# Designing a nanobody against a Terriglobales SRPBCC domain-containing protein

Target, an SRPBCC domain-containing protein from Terriglobales: MGTATAPKAQQNLQVLEVVREVEIAASIDIVFETVLEQLGPMLSCGEDAPLLDMKLEAWPGGRWFRDLGNGAGHLWGHVQAIRPPELLELHGPMFMSAAATSHVQFRLQEVDGLTRLDFSHRAMGLIPLELQDGVDVNQGWTNYFAKLRGCVDKRLKP

Starting nanobody, numbered sequentially along its chain: QVQLVESGGGLVQAGGSLRLSCAASGSIDSFDVMGWYRQAPGKQRELVAAIARNGATHYGDFVKGRFTISRGNAKNTVYLQMNSLSVEDTAVYYCAAESPRRGIFPQVYWGQGTQVTVSS

A model of the two together, with the target as the first chain:
Amino acid sequence: MGTATAPKAQQNLQVLEVVREVEIAASIDIVFETVLEQLGPMLSCGEDAPLLDMKLEAWPGGRWFRDLGNGAGHLWGHVQAIRPPELLELHGPMFMSAAATSHVQFRLQEVDGLTRLDFSHRAMGLIPLELQDGVDVNQGWTNYFAKLRGCVDKRLKP
Amino acid sequence: QVQLVESGGGLVQAGGSLRLSCAASGSIDSFDVMGWYRQAPGKQRELVAAIARNGATHYGDFVKGRFTISRGNAKNTVYLQMNSLSVEDTAVYYCAAESPRRGIFPQVYWGQGTQVTVSS
Repeated sequence: MGTATAPKAQQNLQVLEVVREVEIAASIDIVFETVLEQLGPMLSCGEDAPLLDMKLEAWPGGRWFRDLGNGAGHLWGHVQAIRPPELLELHGPMFMSAAATSHVQFRLQEVDGLTRLDFSHRAMGLIPLELQDGVDVNQGWTNYFAKLRGCVDKRLKP
Repeated sequence: QVQLVESGGGLVQAGGSLRLSCAASGSIDSFDVMGWYRQAPGKQRELVAAIARNGATHYGDFVKGRFTISRGNAKNTVYLQMNSLSVEDTAVYYCAAESPRRGIFPQVYWGQGTQVTVSS
């Protein structure tokens, strides 16, 4: 006896936005290199590696992805624009396995020997239910920037 | 929240074998990757073995061929079969697991470690 499949629940398009403005006491080159490092290997400032790294090919159209082996993996997106040390843009679904996409932008300026970083992450589409309230996404970027600042500080200590 | 518990460590003679096990419990239903790292006194922590959800395995160069990682029948359980042990394998062995979706980036959870001591 077969079971009839229920119709799929209707979903509305969703939009999420995270914006940060961060000031870091370091040169723009150091901060930009650290941004790239923390989007790729996700290292603890070069100490411990994750079990399987994120990878970032830092050139126009380069991939941002996880390789899980045996032909499996997860494409987070591509580099949409890059102009070291001032600009990095990424485009793609990121961590979402869904009909949704993101635009992520890191814009850096050096002002009075400090780096000002203007960040945005905008996502839209059929965003998974567990992500729609934005709590996990906001917390994820908060953790990212806390780690970024710590890694920059660690590089500057003798 | 998430707890990783290792077992199976201990003292073994060189050339012997040990089987480590690790079980994860808590709020996360499954992990993309589980595996083992080790750290000997005065050395950096190094990858021993990892196994992805799809069964793909990865080994550190030094242990390939002697050790085998596998998933158990029980949920969120992995084993490390260690054969042909030498004194150089003496270390604390840590279980590790990566969360697929806690936050927006992978999160690694670590066990407290189990001592493996190989005597000559």

All structures and outcomes here are computed rather than measured, and real binding may differ.

## Around target R66

Does the binder mutation E98->Y make the nanobody stick better to the target?

Prediction: No, it makes binding far worse. Binder E98, in CDR3, forms a salt bridge with target R66, whereas the tyrosine design has no reliable placement on the target. Losing the negative charge is a likely cause, though the added bulk may also matter.

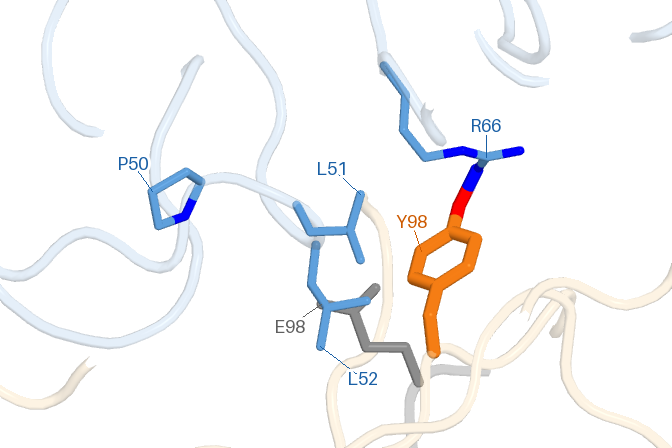
E98->Y near target P50, L51, L52 and R66, with the old side chain gray, the new one orange and target residues blue. Throughout, dashed lines are the polar contacts of just the one model drawn; some don't hold up in repeat predictions, and the text doesn't count them.

What is the expected effect of N54->K with E98->F on binding?

Prediction: Decline, and a large one. Binder N54 in CDR2 hydrogen-bonds to the backbone of target G69, and E98 pairs with target R66. With both replaced, no convincing complex forms. This again suggests that an aromatic ring cannot stand in for E98, although the lysine may contribute.

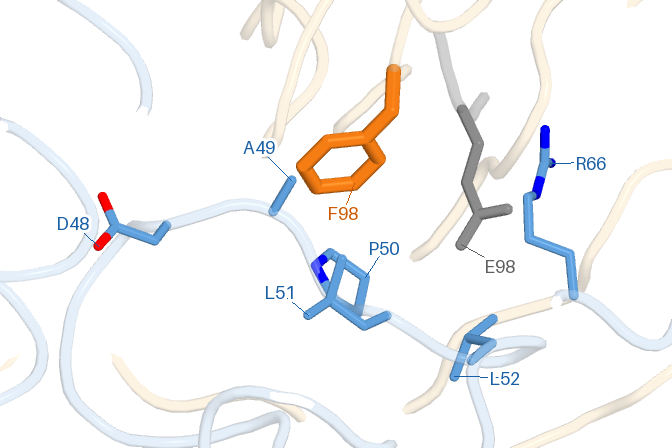
E98->F beside target D48, A49, P50, L51, L52 and R66.

## The CDR3 loop and its neighbors

True or false: the design with R101->P and G103->N is expected to bind less tightly than the starting nanobody.

Prediction: False; it binds more tightly and becomes the working design. Binder position 101 trades a salt bridge with target E130 for proline packing against target W76 and F95. Where glycine only grazes target D136, N103 hydrogen-bonds to that residue's backbone and rests on target G140. Binder R102 also picks up target E130 and D136, while I104 and F105 lose some packing. Either mutation could supply the gain.

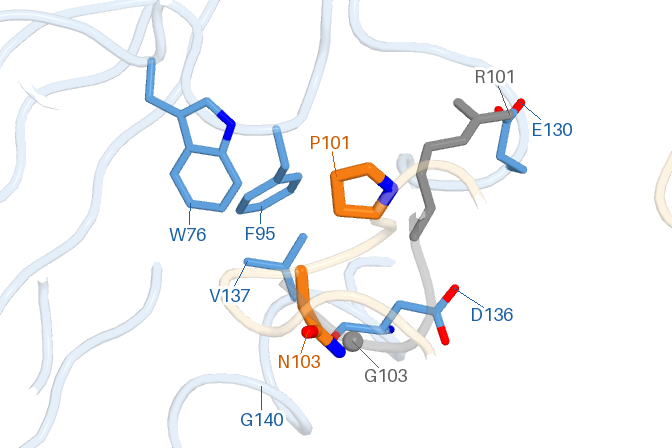
G103->N and R101->P among target W76, F95, E130, D136, V137 and G140.

How does A56->N rate: helps, hurts or neutral?

Prediction: Hurts. Binder A56 in CDR2 lies against target G69 and N70. Asparagine exchanges that packing for a hydrogen bond to the G69 backbone, which may not repay the cost of stripping water from its amide in this setting.

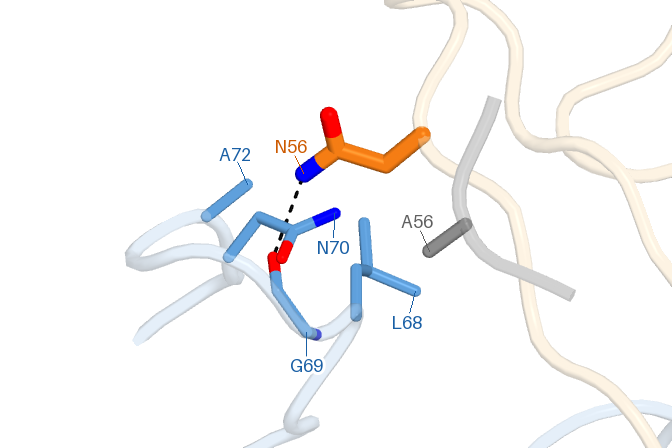
A56->N next to target L68, G69, N70 and A72.

Do D32->N, E98->L, R102->M and F105->W together improve modelled binding?

Prediction: No, they make it worse, and the binder shifts position. Its L98 meets target L52 but cannot pair with target R66, and M102 gives up arginine's contacts with target E130 and D136. The ring at binder 105 moves from around target Y144 to M94, F95, G140 and W141, while CDR1 position 32 stays peripheral. The lost salt bridges plausibly outweigh the new contacts.

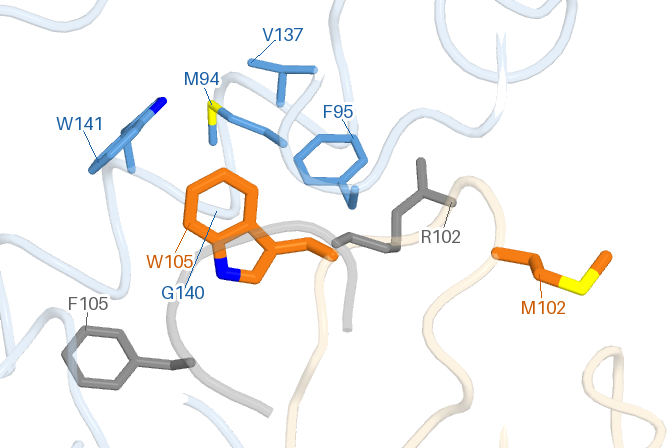
F105->W and R102->M near target M94, F95, G140 and W141, with the old binder laid onto the new pose.

Which word describes the expected binding consequence of A96->W?

Prediction: Decline. Binder A96, at the base of CDR3, sits against target L51, but tryptophan finds no lasting contact. Binder V33 also loses target L51, and Y37 and N54 lose hydrogen bonds to the target backbone at P50 and G69. The large ring probably disturbs a close fit.

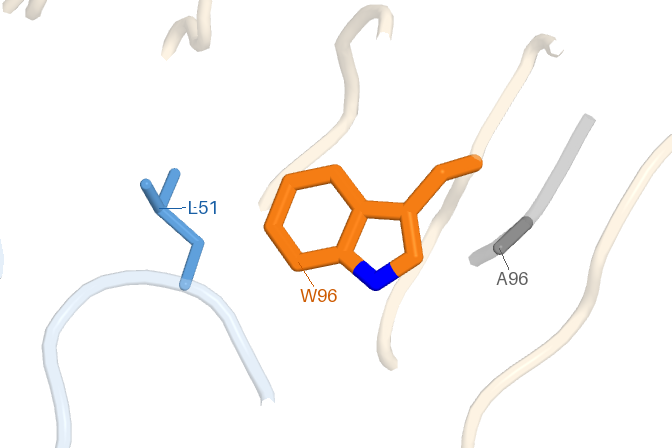
A96->W beside target L51.

True or false: G35->A with R102->S loosens predicted binding relative to the working design.

Prediction: True, by a wide margin. Binder G35 in CDR1 only brushes target L51, while R102 hydrogen-bonds to the backbone of target E130 and forms a salt bridge with target D136. The new design cannot be placed with confidence. Losing arginine's charge and reach may be responsible, but so may crowding at 35.

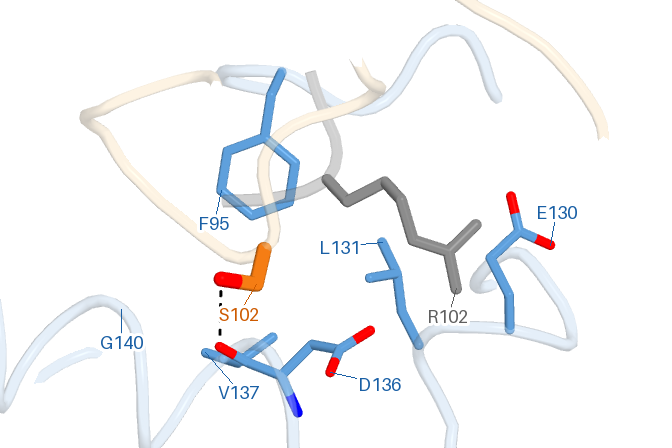
R102->S near target F95, E130, L131 and D136.

Does the combination G35->W, R102->K, N103->F and F105->Y help, hurt or make no difference?

Prediction: It hurts badly, leaving no dependable bound arrangement. Beforehand, binder R102 and N103 hold target D136, F105 lies against target L43, N143, Y144 and K147, and G35 skims target L51. Added bulk and lost polar contacts are both plausible causes, and no single mutation can be blamed.

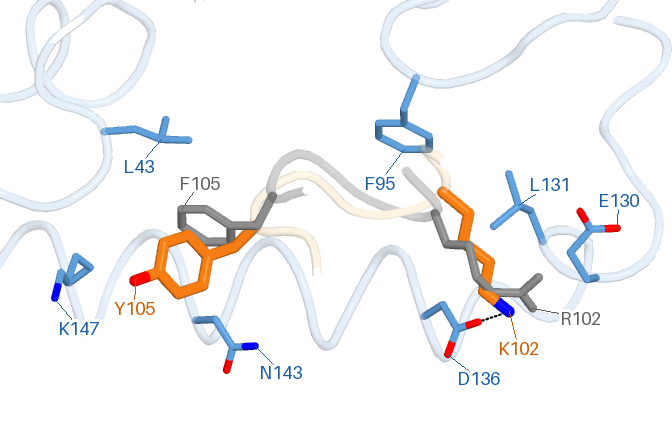
F105->Y and R102->K with target L43, E130, D136, N143 and K147.

Does P101->N with R102->S make the binder stick better?

Prediction: No, binding is far worse. Binder N101 keeps none of proline's packing on target W76 and F95. S102 hydrogen-bonds to target D136 but lacks the salt bridge and the hold on target E130. Binder N103 and I104 also lose contacts, suggesting that the mutated pair helps position the rest of the loop.

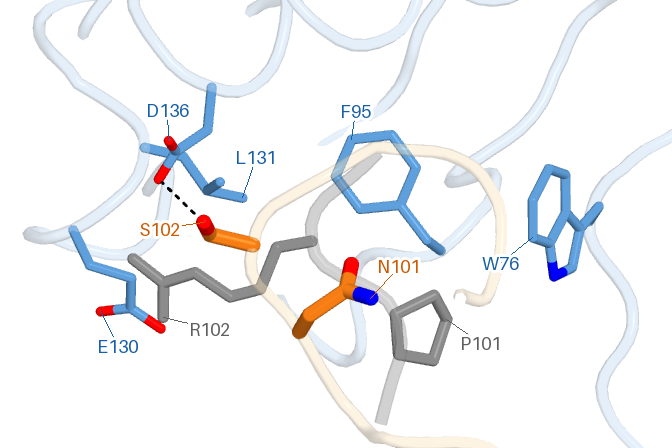
R102->S and P101->N near target W76, F95, E130, L131 and D136.

What do M34->Q and P106->E do to computed binding?

Prediction: Decline. Binder position 34 in CDR1 makes only glancing contact with target L51 either way. E106 in CDR3 gains a salt bridge with target R66, which proline merely brushes. These contacts do not explain the decline, though changes to the nanobody's core or loop stiffness might.

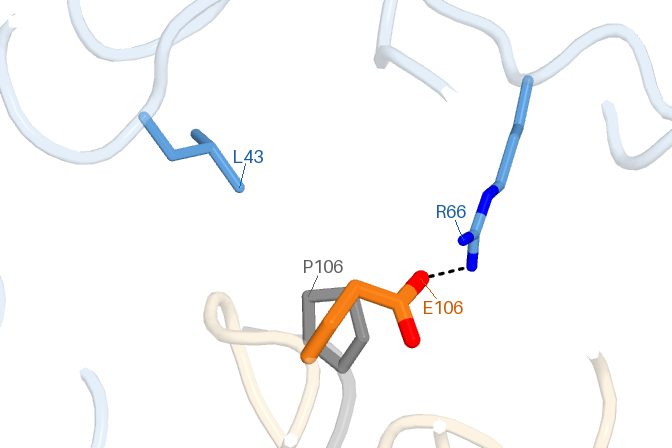
P106->E beside target L43 and R66.

True or false: a design carrying M34->F, N54->M, A96->S and N103->F is predicted to bind less tightly than the working design.

Prediction: True, much less tightly, and no trustworthy complex emerges. Binder N54 and N103 ordinarily hydrogen-bond to the target backbone at G69 and D136, which methionine and phenylalanine side chains cannot reproduce. Positions 34 and 96, both near target L51, change too, so the cause is unresolved.

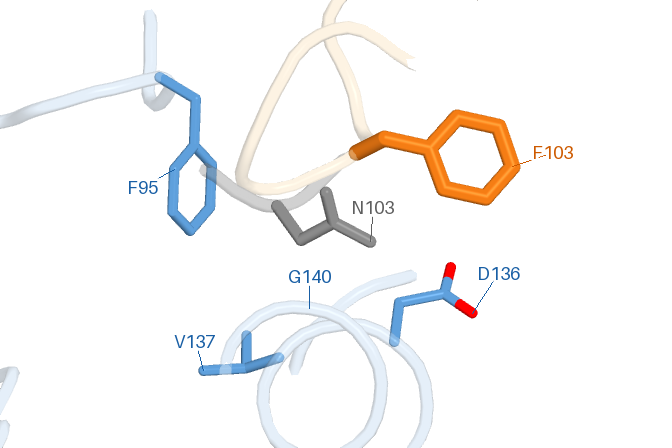
N103->F near target F95, D136, V137 and G140.

How does G35->H with I104->Y rate: helps, hurts or neutral?

Prediction: Hurts greatly. Binder I104 nestles among target W76, F95, G140, W141 and Y144, a largely aromatic pocket suited to a compact nonpolar side chain. The mutated design has no well-defined position on the target. Tyrosine may be too large for the pocket, or histidine may crowd the space near target L51.

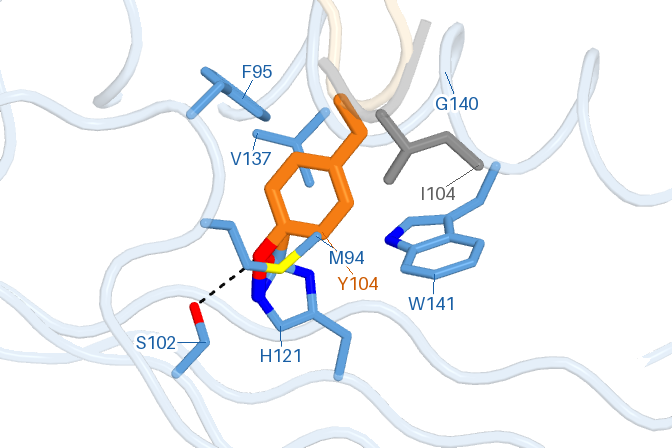
I104->Y among target M94, F95, V137, G140 and W141.

## The target's L68 to N70 stretch and aromatic pocket

Do N54->G and A56->H strengthen predicted binding?

Prediction: No, binding stays roughly where it is, and the working design is unchanged. Binder G54 makes a backbone-to-backbone hydrogen bond with target L68, replacing asparagine's bond to target G69. H56 leans on target L68 and G69 instead of G69 and N70. Gains and losses here and nearby seem to cancel.

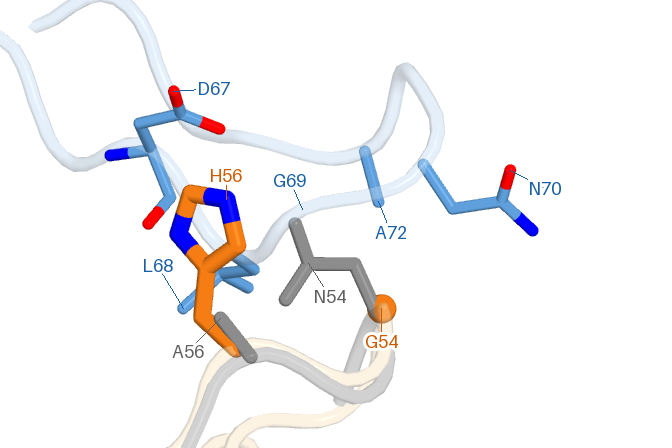
A56->H and N54->G near target L68, G69 and N70, with the old binder laid onto the new pose.

What verdict sums up the expected effect of V33->A, R53->N, A56->N and F105->Y?

Prediction: Improvement. All four enter the working design. Binder A33 in CDR1 keeps valine's contacts with target L51 and L52, and N53 in CDR2 just reaches target L68, where arginine has no stable partner. Y105 retains target N143, Y144 and K147 but not L43.

Binder N56 now both packs along target L68, G69 and N70 and hydrogen-bonds to them. Because A56->N alone is predicted to hurt, its fit probably depends on the accompanying mutations, and none can take sole credit.

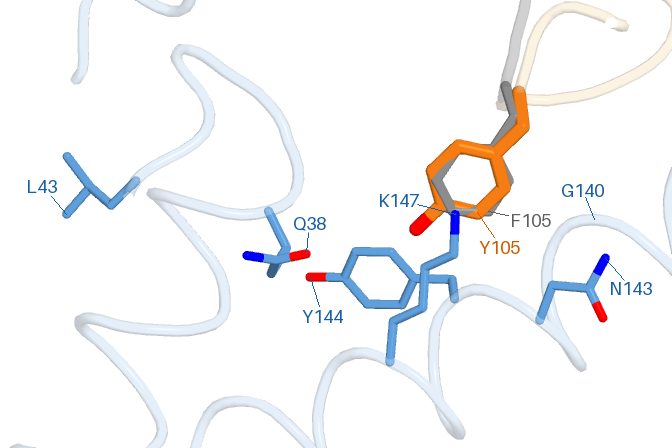
F105->Y beside target L43, N143, Y144 and K147.

True or false: A33->V, A52->H, I104->R and Y105->I together weaken modelled binding.

Prediction: True, severely, with no credible docking. In the working design, binder A33 touches target L51 and L52, A52 in CDR2 lies at the fringe, and Y105 covers target N143, Y144 and K147. Putting a charge where I104 meets target W76, W141 and Y144 is a likely problem, though it is not tested alone.

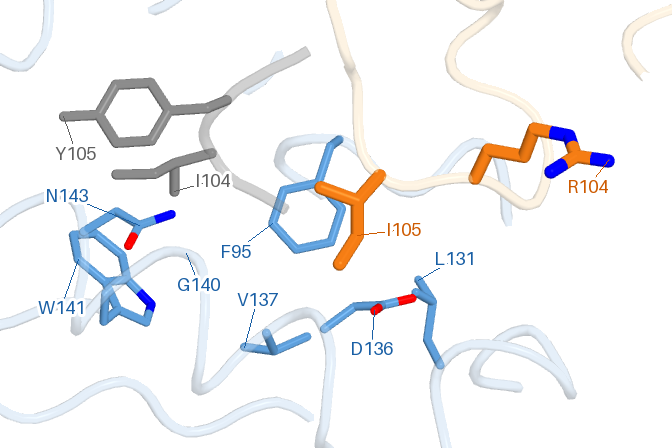
Y105->I and I104->R near target F95, G140, W141 and N143, with the variant laid onto the earlier design's pose.

Is the set N54->Y, H58->V, N103->Y and I104->K helpful, harmful or neutral?

Prediction: Very harmful, and the binder changes position. Its K104 leaves the aromatic pocket, and Y103 swaps the hydrogen bond to target D136 for packing on target P128 and E130. In CDR2, V58 loses histidine's bond to the backbone of target L51. Binder Y54 gains contacts around target L68, but these apparently cannot offset the losses.

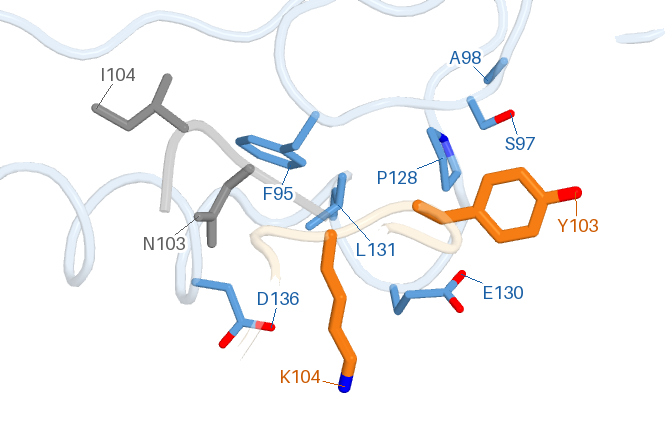
N103->Y and I104->K near target F95, P128, E130 and D136, with the old binder laid onto the new pose.

Does P101->R make the binder hold the target better?

Prediction: No, it makes binding worse. Binder P101 rests on target W76 and F95. Arginine keeps only W76 and brings its positive charge close to target R66, where repulsion is likely. This lone reversal shows that proline itself is favored over arginine in the working design.

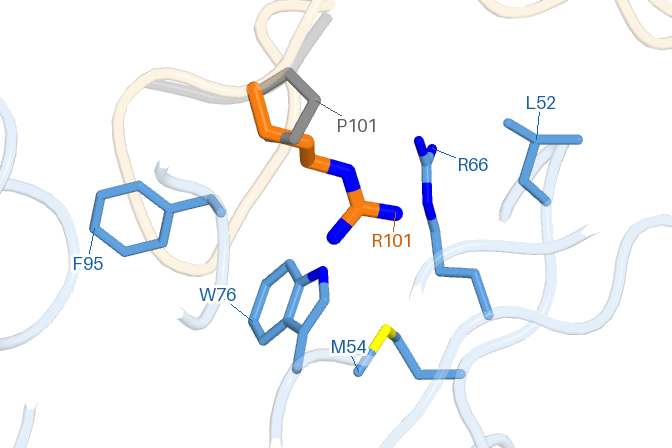
P101->R among target L52, M54, R66, W76 and F95.

## The target loop at L51

How is V108->Y expected to affect binding?

Prediction: Improvement, and the mutation is kept. Binder V108, late in CDR3, has no consistent target contact in the working design. Tyrosine packs against target L51 and hydrogen-bonds to its backbone, while binder E98 gains contact with target L52. A longer side chain with both a ring and a hydroxyl seems to suit this loop.

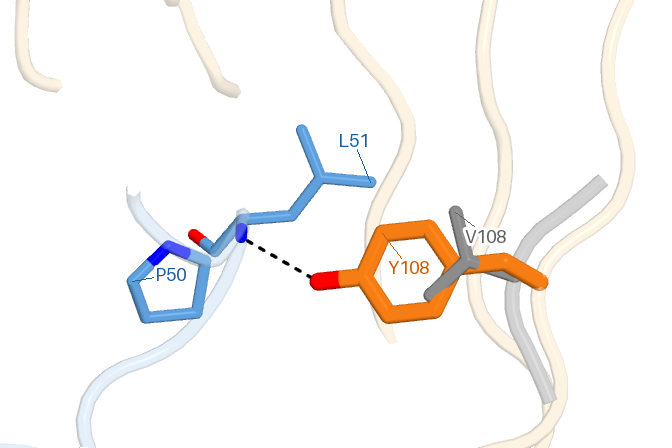
V108->Y beside target P50 and L51.

## The interface as a whole

The best design overall carries V33->A, R53->N, A56->N, R101->P, G103->N, F105->Y and V108->Y. It is predicted to bind far better than the starting nanobody, with a confidently modelled interface.

Its sequence: QVQLVESGGGLVQAGGSLRLSCAASGSIDSFDAMGWYRQAPGKQRELVAAIANNGNTHYGDFVKGRFTISRGNAKNTVYLQMNSLSVEDTAVYYCAAESPPRNIYPQYYWGQGTQVTVSS

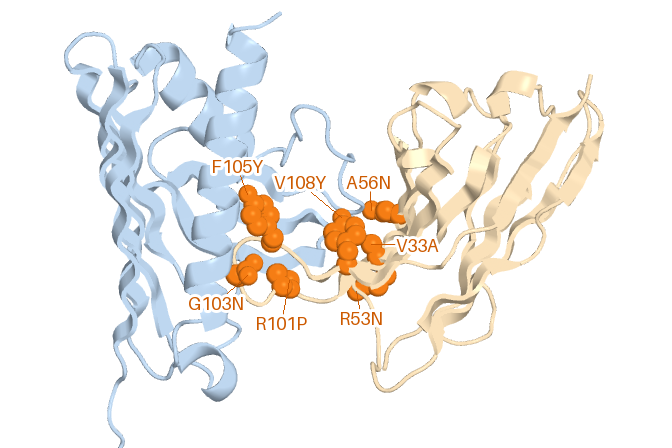
The final complex, with the target pale blue, the binder pale orange and side chains that differ from the start as orange spheres.

The predictions favor a CDR3 that brings nonpolar side chains to the target's aromatic surface. Binder P101 covers target W76 and F95, I104 fits among target W76, G140, W141 and Y144, and Y105 lies along target M42, N143, Y144 and K147. Polar partners surround them: an acid at binder 98 for target R66, arginine at 102 near target E130, and asparagine at 103 for the backbone of target D136.

Around target L51, the predictions favor small binder residues at 33, 35, 50 and 96, with tyrosines at 37 and 108 that both pack and bond to the target backbone. Framework R45 pairs with target D48. In CDR2, N54 and N56 hydrogen-bond to the target's L68 to N70 stretch, although these positions tolerate some change.

Designs fare poorly in the predictions when they remove the acid at 98, replace P101 or R102, add bulk at 35 or 96, or put an aromatic ring at 103 or a charge or tyrosine at 104. The warnings at 96, 98 and 101 are the firmest, because the others come only from combined mutations.